# A minibinder against a META domain-containing protein

The target was a META domain-containing protein with this sequence: MLGLWGSKDHRQPWLELLHDGRVVGLDGCNRLFGQWAEAADVDFIALGGTRMFCEGVDDWLSRAATGKLQDDGSMAIFDLKEKELGILAKEGKNS

The starting design was an 83-residue minibinder: GPIVQDFYVTARDRGEVLVLRVTAVKDDNGNYTVTAERLNGEPLPVKVTEKETDLLVTVQLSEDPNHTNTFFIPKWVVDAAGQ

## The site

In the starting complex, binder strand 1 ran alongside a target strand, making backbone hydrogen bonds to the target's L47 and G49. Beside this pairing, the binder's F7, I73, P74 and V77 gathered around the target's F33. The surrounding target surface offered both nonpolar side chains, such as A46 and L80, and positive charges, including R22, R31 and R51.

All structures and binding changes described here came from computational prediction, and none was measured in the lab. Each variant was built on and compared with the best design up to that point, called the parent.

## V9→K

The predicted affinity conferred by V9→K trailed that of the parent. The binder's V9, in strand 1, had rested against the target's A46, and with lysine there the binder could not be placed reliably. A long, charged side chain was probably hard to accommodate at this nonpolar spot. V9 was kept.

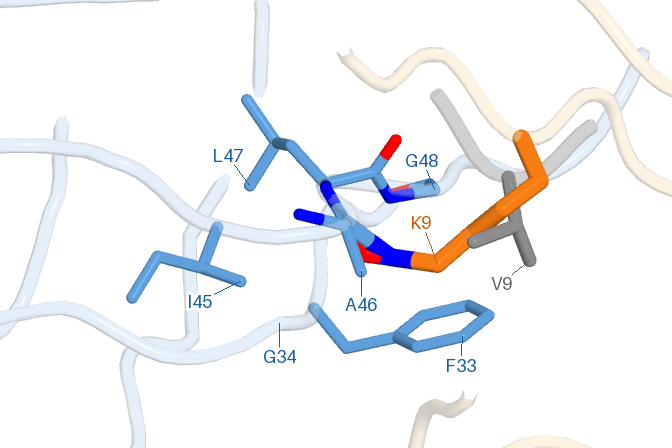
V9→K is shown with the old side chain in gray, the new one in orange, and target residues including F33, A46 and G48 in blue. In every panel, a dashed line is a polar contact in that particular model; the description keeps to bonds found in a majority of the models.

## V77→M

When the V77→M variant was set against the parent, its predicted binding was indistinguishable. In binder helix 1, V77 had touched the target's F33, and the longer methionine reached R31 as well. Elsewhere, the binder's V9 gained contact with the target's F33 and G48, and its F72 with R22, while its A11 lost the target's A46. The rearrangement brought no net benefit, and V77 stayed.

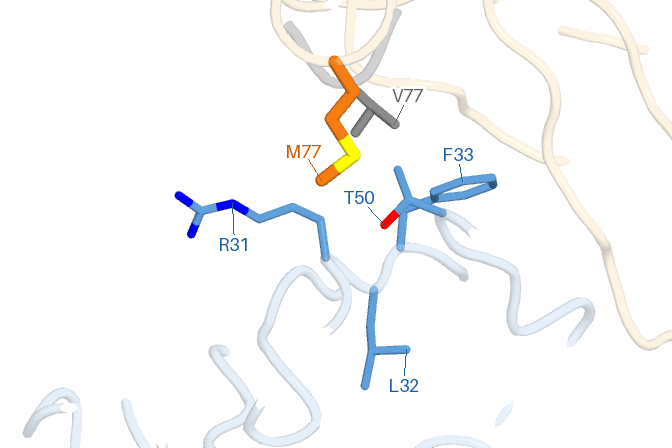
V77→M is shown with target residues R31, L32, F33 and T50.

## W76→Y

With W76→Y in place, predicted binding stayed level. The helix 1 tryptophan had lain against the target's V24 and R31, whereas the smaller tyrosine reached only V24. The binder's A11 also lost touch with the target's A46. Either aromatic ring apparently served here, and the parent kept W76.

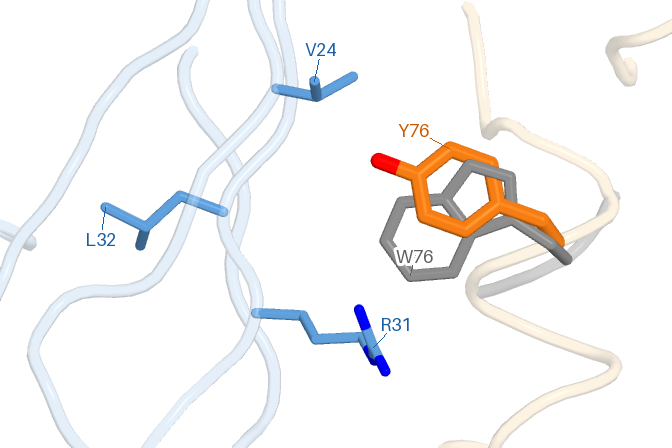
W76→Y is shown with target residues V24, R31 and L32.

## F7→D and V77→L

The computed affinity of the variant with F7→D and V77→L came out behind the parent's. The binder's F7, in strand 1, had contacted the target's F33 and G49, while V77 met F33 from helix 1. No dependable arrangement emerged for the new complex. Replacing an aromatic ring with a charge in a hydrophobic cluster seemed the likelier cause, but neither mutation was tested alone. Both were dropped.

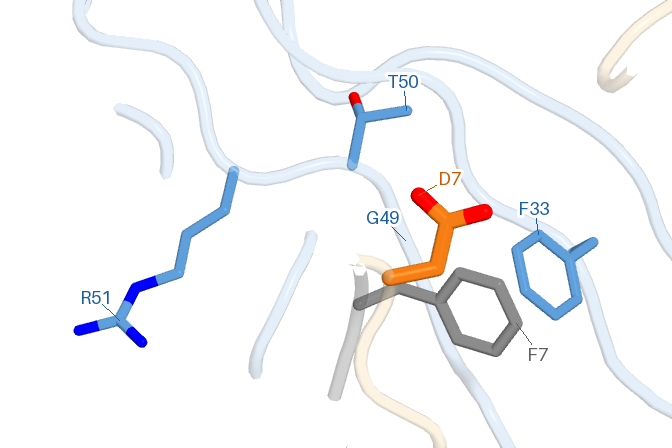
F7→D is shown with target residues F33, G49, T50 and R51.

## Y8→T

Carrying Y8→T, the binder was predicted to bind better than the parent. In strand 1, Y8 had made a backbone hydrogen bond to the target's G49, and had also leaned on and hydrogen-bonded to R51. Threonine kept only the backbone bond, and the binder's V9 and F71 drew away from the target's A46.

These lost contacts did not explain the gain. One possibility was that threonine, which branches at its β-carbon and favors an extended backbone, steadied the pairing strand. Y8→T was carried forward.

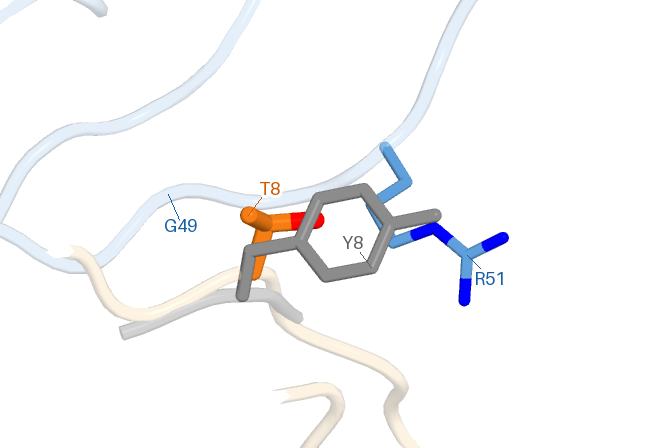
Y8→T is shown with target residues G49 and R51.

## T8→V

T8→V was predicted to be neutral for binding. Valine preserved the backbone bond to the target's G49 and added a contact with R51. Since valine shares threonine's branched shape but lacks its hydroxyl, shape appeared to matter more than polarity at this strand position. T8 remained in the parent.

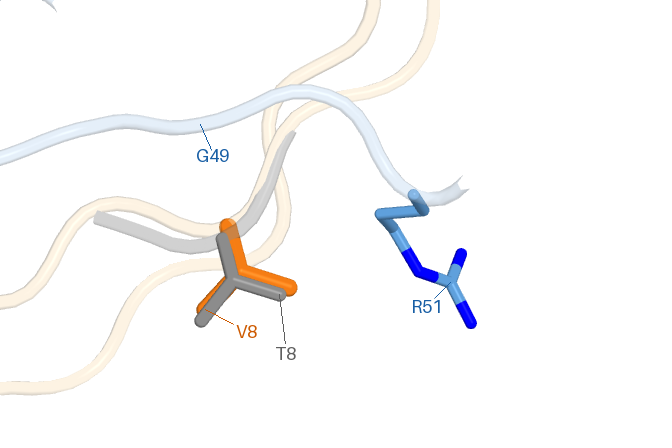
T8→V is shown with target residues G49 and R51.

## T8→S

The modelled affinity conferred by T8→S fell short of the parent's. The backbone bond to the target's G49 persisted, and the binder's V9 regained the target's A46, so the contacts offered no explanation. Serine has threonine's hydroxyl without its branch. With threonine and valine ranking above both tyrosine and serine, a preference for β-branching fitted every residue tried here. T8 was kept.

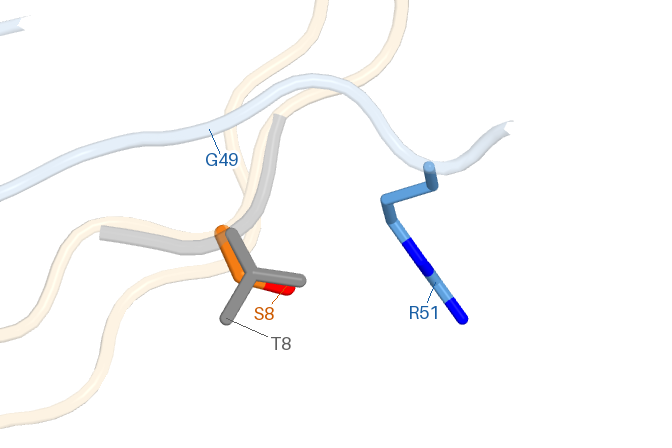
T8→S is shown with target residues G49 and R51.

## D6→P and I73→V

Compared with the parent, the variant with D6→P and I73→V was far inferior in predicted binding. The binder's D6, in strand 1, had only grazed the target's G49, T50 and R51, while I73, in strand 6, had pressed against F33. The variant's position on the target was uncertain.

Proline lacks a backbone amide hydrogen and may have distorted the pairing strand, while the shorter valine may have loosened the cluster around the target's F33. The effects could not be separated, and neither mutation was retained.

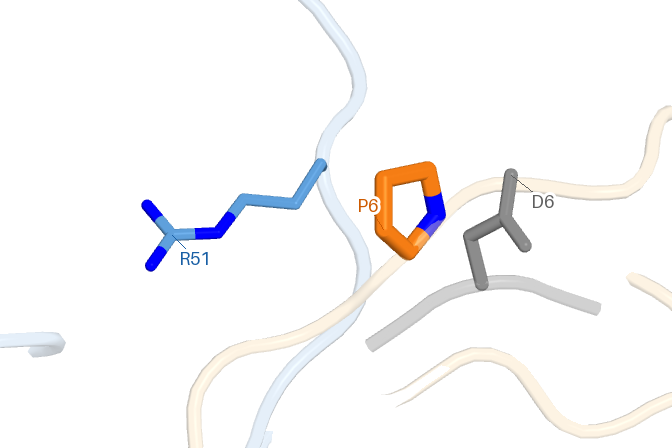
D6→P is shown with target residue R51.

## F71→Y

With F71→Y in place, predicted binding fell. In this parent, F71 of strand 6 had only brushed the target's Q35 and A46, and tyrosine settled more closely against A46. Closer contact did not account for a loss, although the added hydroxyl may have been partly buried without a partner. F71 stayed.

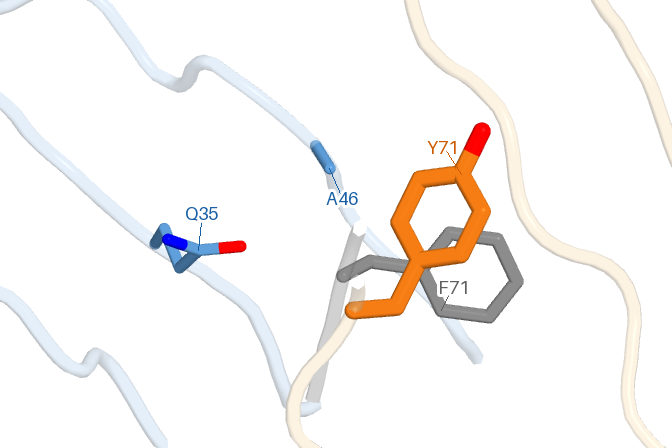
F71→Y is shown with target residues Q35 and A46.

## D6→L and R12→E

The expected affinity of the variant with D6→L and R12→E came out far behind the parent's. Both positions lay in binder strand 1. D6 had made only glancing contact with the target, but R12 had formed a salt bridge with the target's D43 and lain against L80. The new complex could not be modelled with confidence.

Glutamate at position 12 would plausibly have repelled the target's D43. However, both variants that replaced the binder's D6 did far worse, so a role for that aspartate could not be excluded. The parent was unchanged.

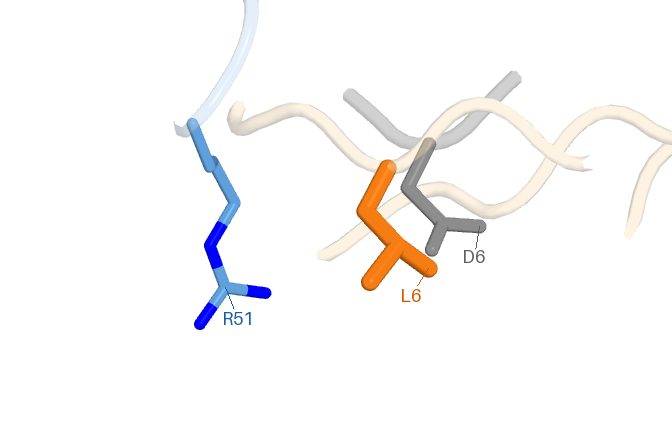
D6→L is shown with target residue R51.

## F72→E

Carrying F72→E, the binder was expected to bind worse than the parent. The strand 6 phenylalanine had rested on the target's R22 and Q35. Glutamate merely skimmed the target's F33 and Q35 and made no salt bridge with R22, while the binder's R21 gained a contact with the target's R51. The broad ring probably covered this surface better than a small charged group could, and F72 was kept.

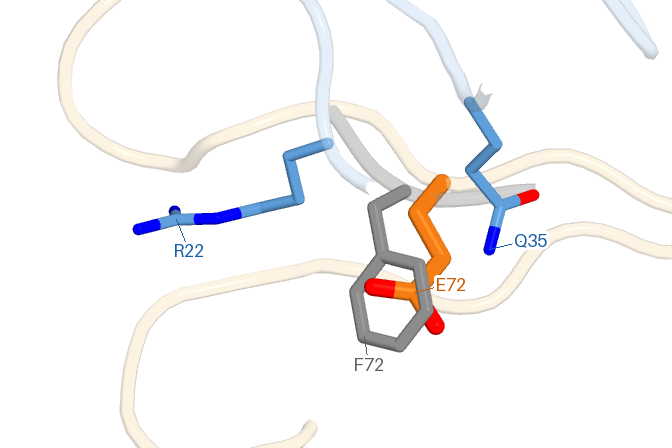
F72→E is shown with target residues R22 and Q35.

## A80→E

A80→E was a predicted gain for binding. The alanine, in binder helix 1, had made no lasting contact with the target, whereas glutamate reached the target's R31 and formed a salt bridge. Unlike the glutamate at binder position 72, this one found a complementary charge without displacing an existing contact, which likely explained the benefit. A80→E joined Y8→T in the parent.

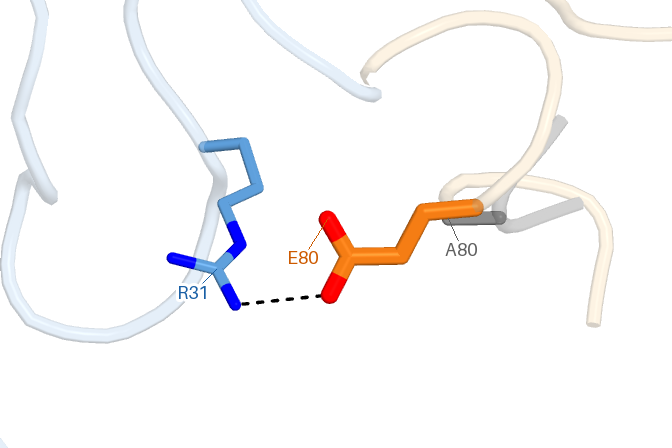
A80→E is shown with target residue R31.

## T10→R and V17→P

The predicted affinity conferred by T10→R and V17→P far exceeded that of the parent. In binder strand 1, arginine preserved the backbone hydrogen bond to the target's L47 and also lay against R63. In strand 2, proline touched the target's L80 as valine had.

Despite their like charges, arginines can associate through their long aliphatic stems or flat guanidinium groups, so the new contact may have helped. This variant alone could not divide the credit, and both mutations were carried forward.

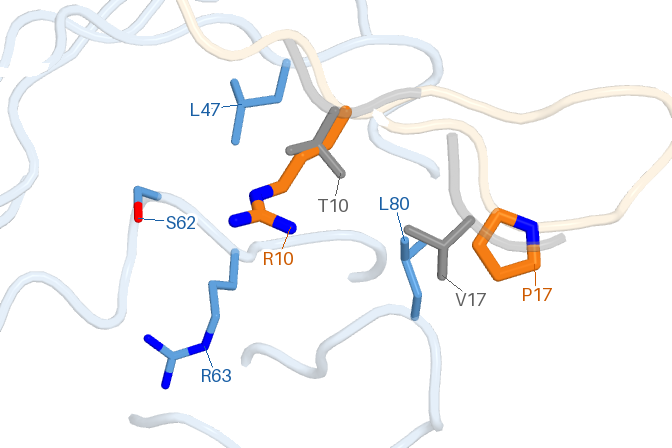
T10→R and V17→P are shown with target residues L47, S62, R63 and L80.

## R21→E

Set against the parent, the R21→E variant proved indistinguishable in computed binding. The binder's R21, in strand 2, had held a positive charge near the target's R51, and glutamate turned that encounter into a salt bridge. The contacts left the lack of benefit unexplained, though water can greatly weaken interactions between exposed charges. R21 was kept.

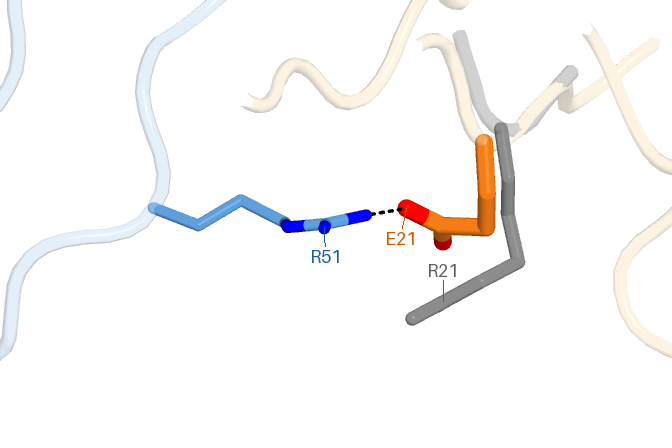
R21→E is shown with target residue R51.

## R10→S

With R10→S in place, modelled binding dropped. Serine maintained the strand 1 backbone bond to the target's L47 but lost the contact with R63. Threonine had also lacked that contact, suggesting that arginine's reach contributed to the earlier gain. R10 stayed.

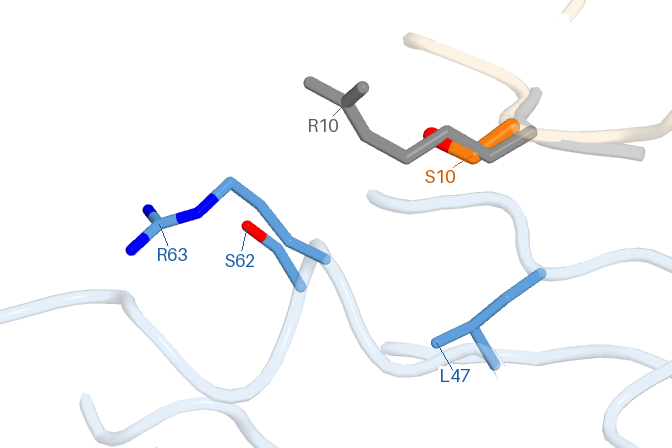
R10→S is shown with target residues L47, S62 and R63.

## P17→S

The predicted affinity of the P17→S variant came out even with the parent's. The strand 2 proline had sat against the target's L80, which serine scarcely reached, and the binder's R12 regained its salt bridge with the target's D43. Proline thus seemed dispensable, pointing to R10 as the more important member of the earlier pair, although the restored bridge could have masked a loss. P17 was retained.

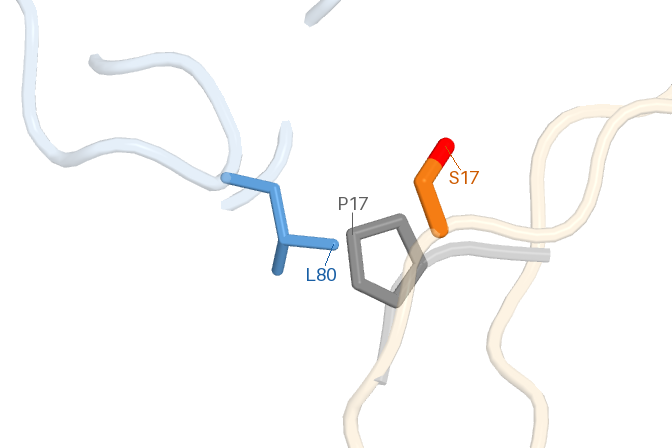
P17→S is shown with target residue L80.

## Q5→N

Q5→N was a predicted loss for binding. Early in binder strand 1, Q5 had rested against the target's T50, while asparagine made no persistent contact. Both side chains end in an amide, but asparagine is one methylene shorter, so the loss probably reflected reach. Q5 was kept.

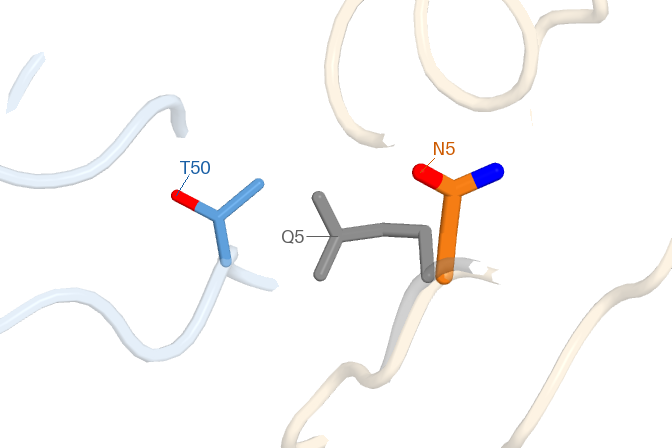
Q5→N is shown with target residue T50.

## The final design

The best design overall carried Y8→T, T10→R, V17→P and A80→E. It was predicted to bind far better than the starting design, and its interface was modelled with confidence.

Its sequence was: GPIVQDFTVRARDRGEPLVLRVTAVKDDNGNYTVTAERLNGEPLPVKVTEKETDLLVTVQLSEDPNHTNTFFIPKWVVDEAGQ

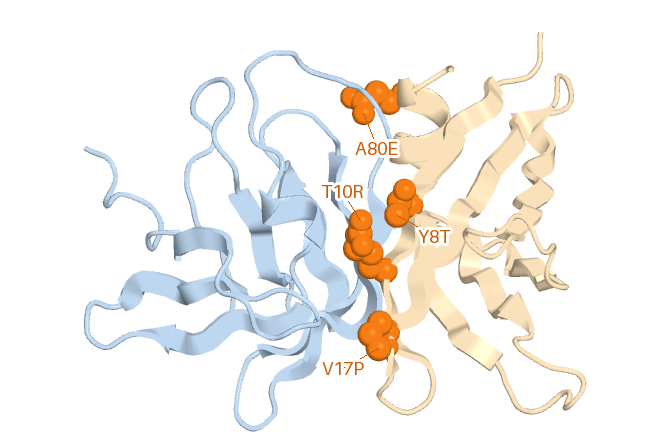
The whole final complex is shown with the target in pale blue, the binder in pale orange, and side chains that differ from the start as orange spheres.

## What this target wanted from a binder

The predictions favored a binder strand paired through positions 8 and 10 with the backbone of the target's G49 and L47. Along it, they preferred glutamine's reach at 5, β-branched threonine or valine at 8, a compact nonpolar residue at 9, and arginine at 10 extending to the target's R63. The binder's R12 ended up hydrogen-bonded to the backbone of the target's A65.

Beside the strand, the favored designs surrounded the target's F33 with the hydrophobic F7, I73, P74 and V77, laid F72 over the target's R22 and Q35, and paired E80 with the target's R31. There was some latitude at binder positions 17, 21, 76 and 77.

The predictions disfavored lysine at binder position 9, glutamate at 72, tyrosine at 8 or 71, serine at 8 or 10, and asparagine at 5. Proline or leucine at 6, acidic residues at 7 or 12, valine at 73 and leucine at 77 also warranted caution, though each was tested only as part of a pair. Added contacts did not reliably improve predicted binding, and the best designs combined an intact strand pairing and hydrophobic cluster with side chains long enough to reach the target's R31 and R63.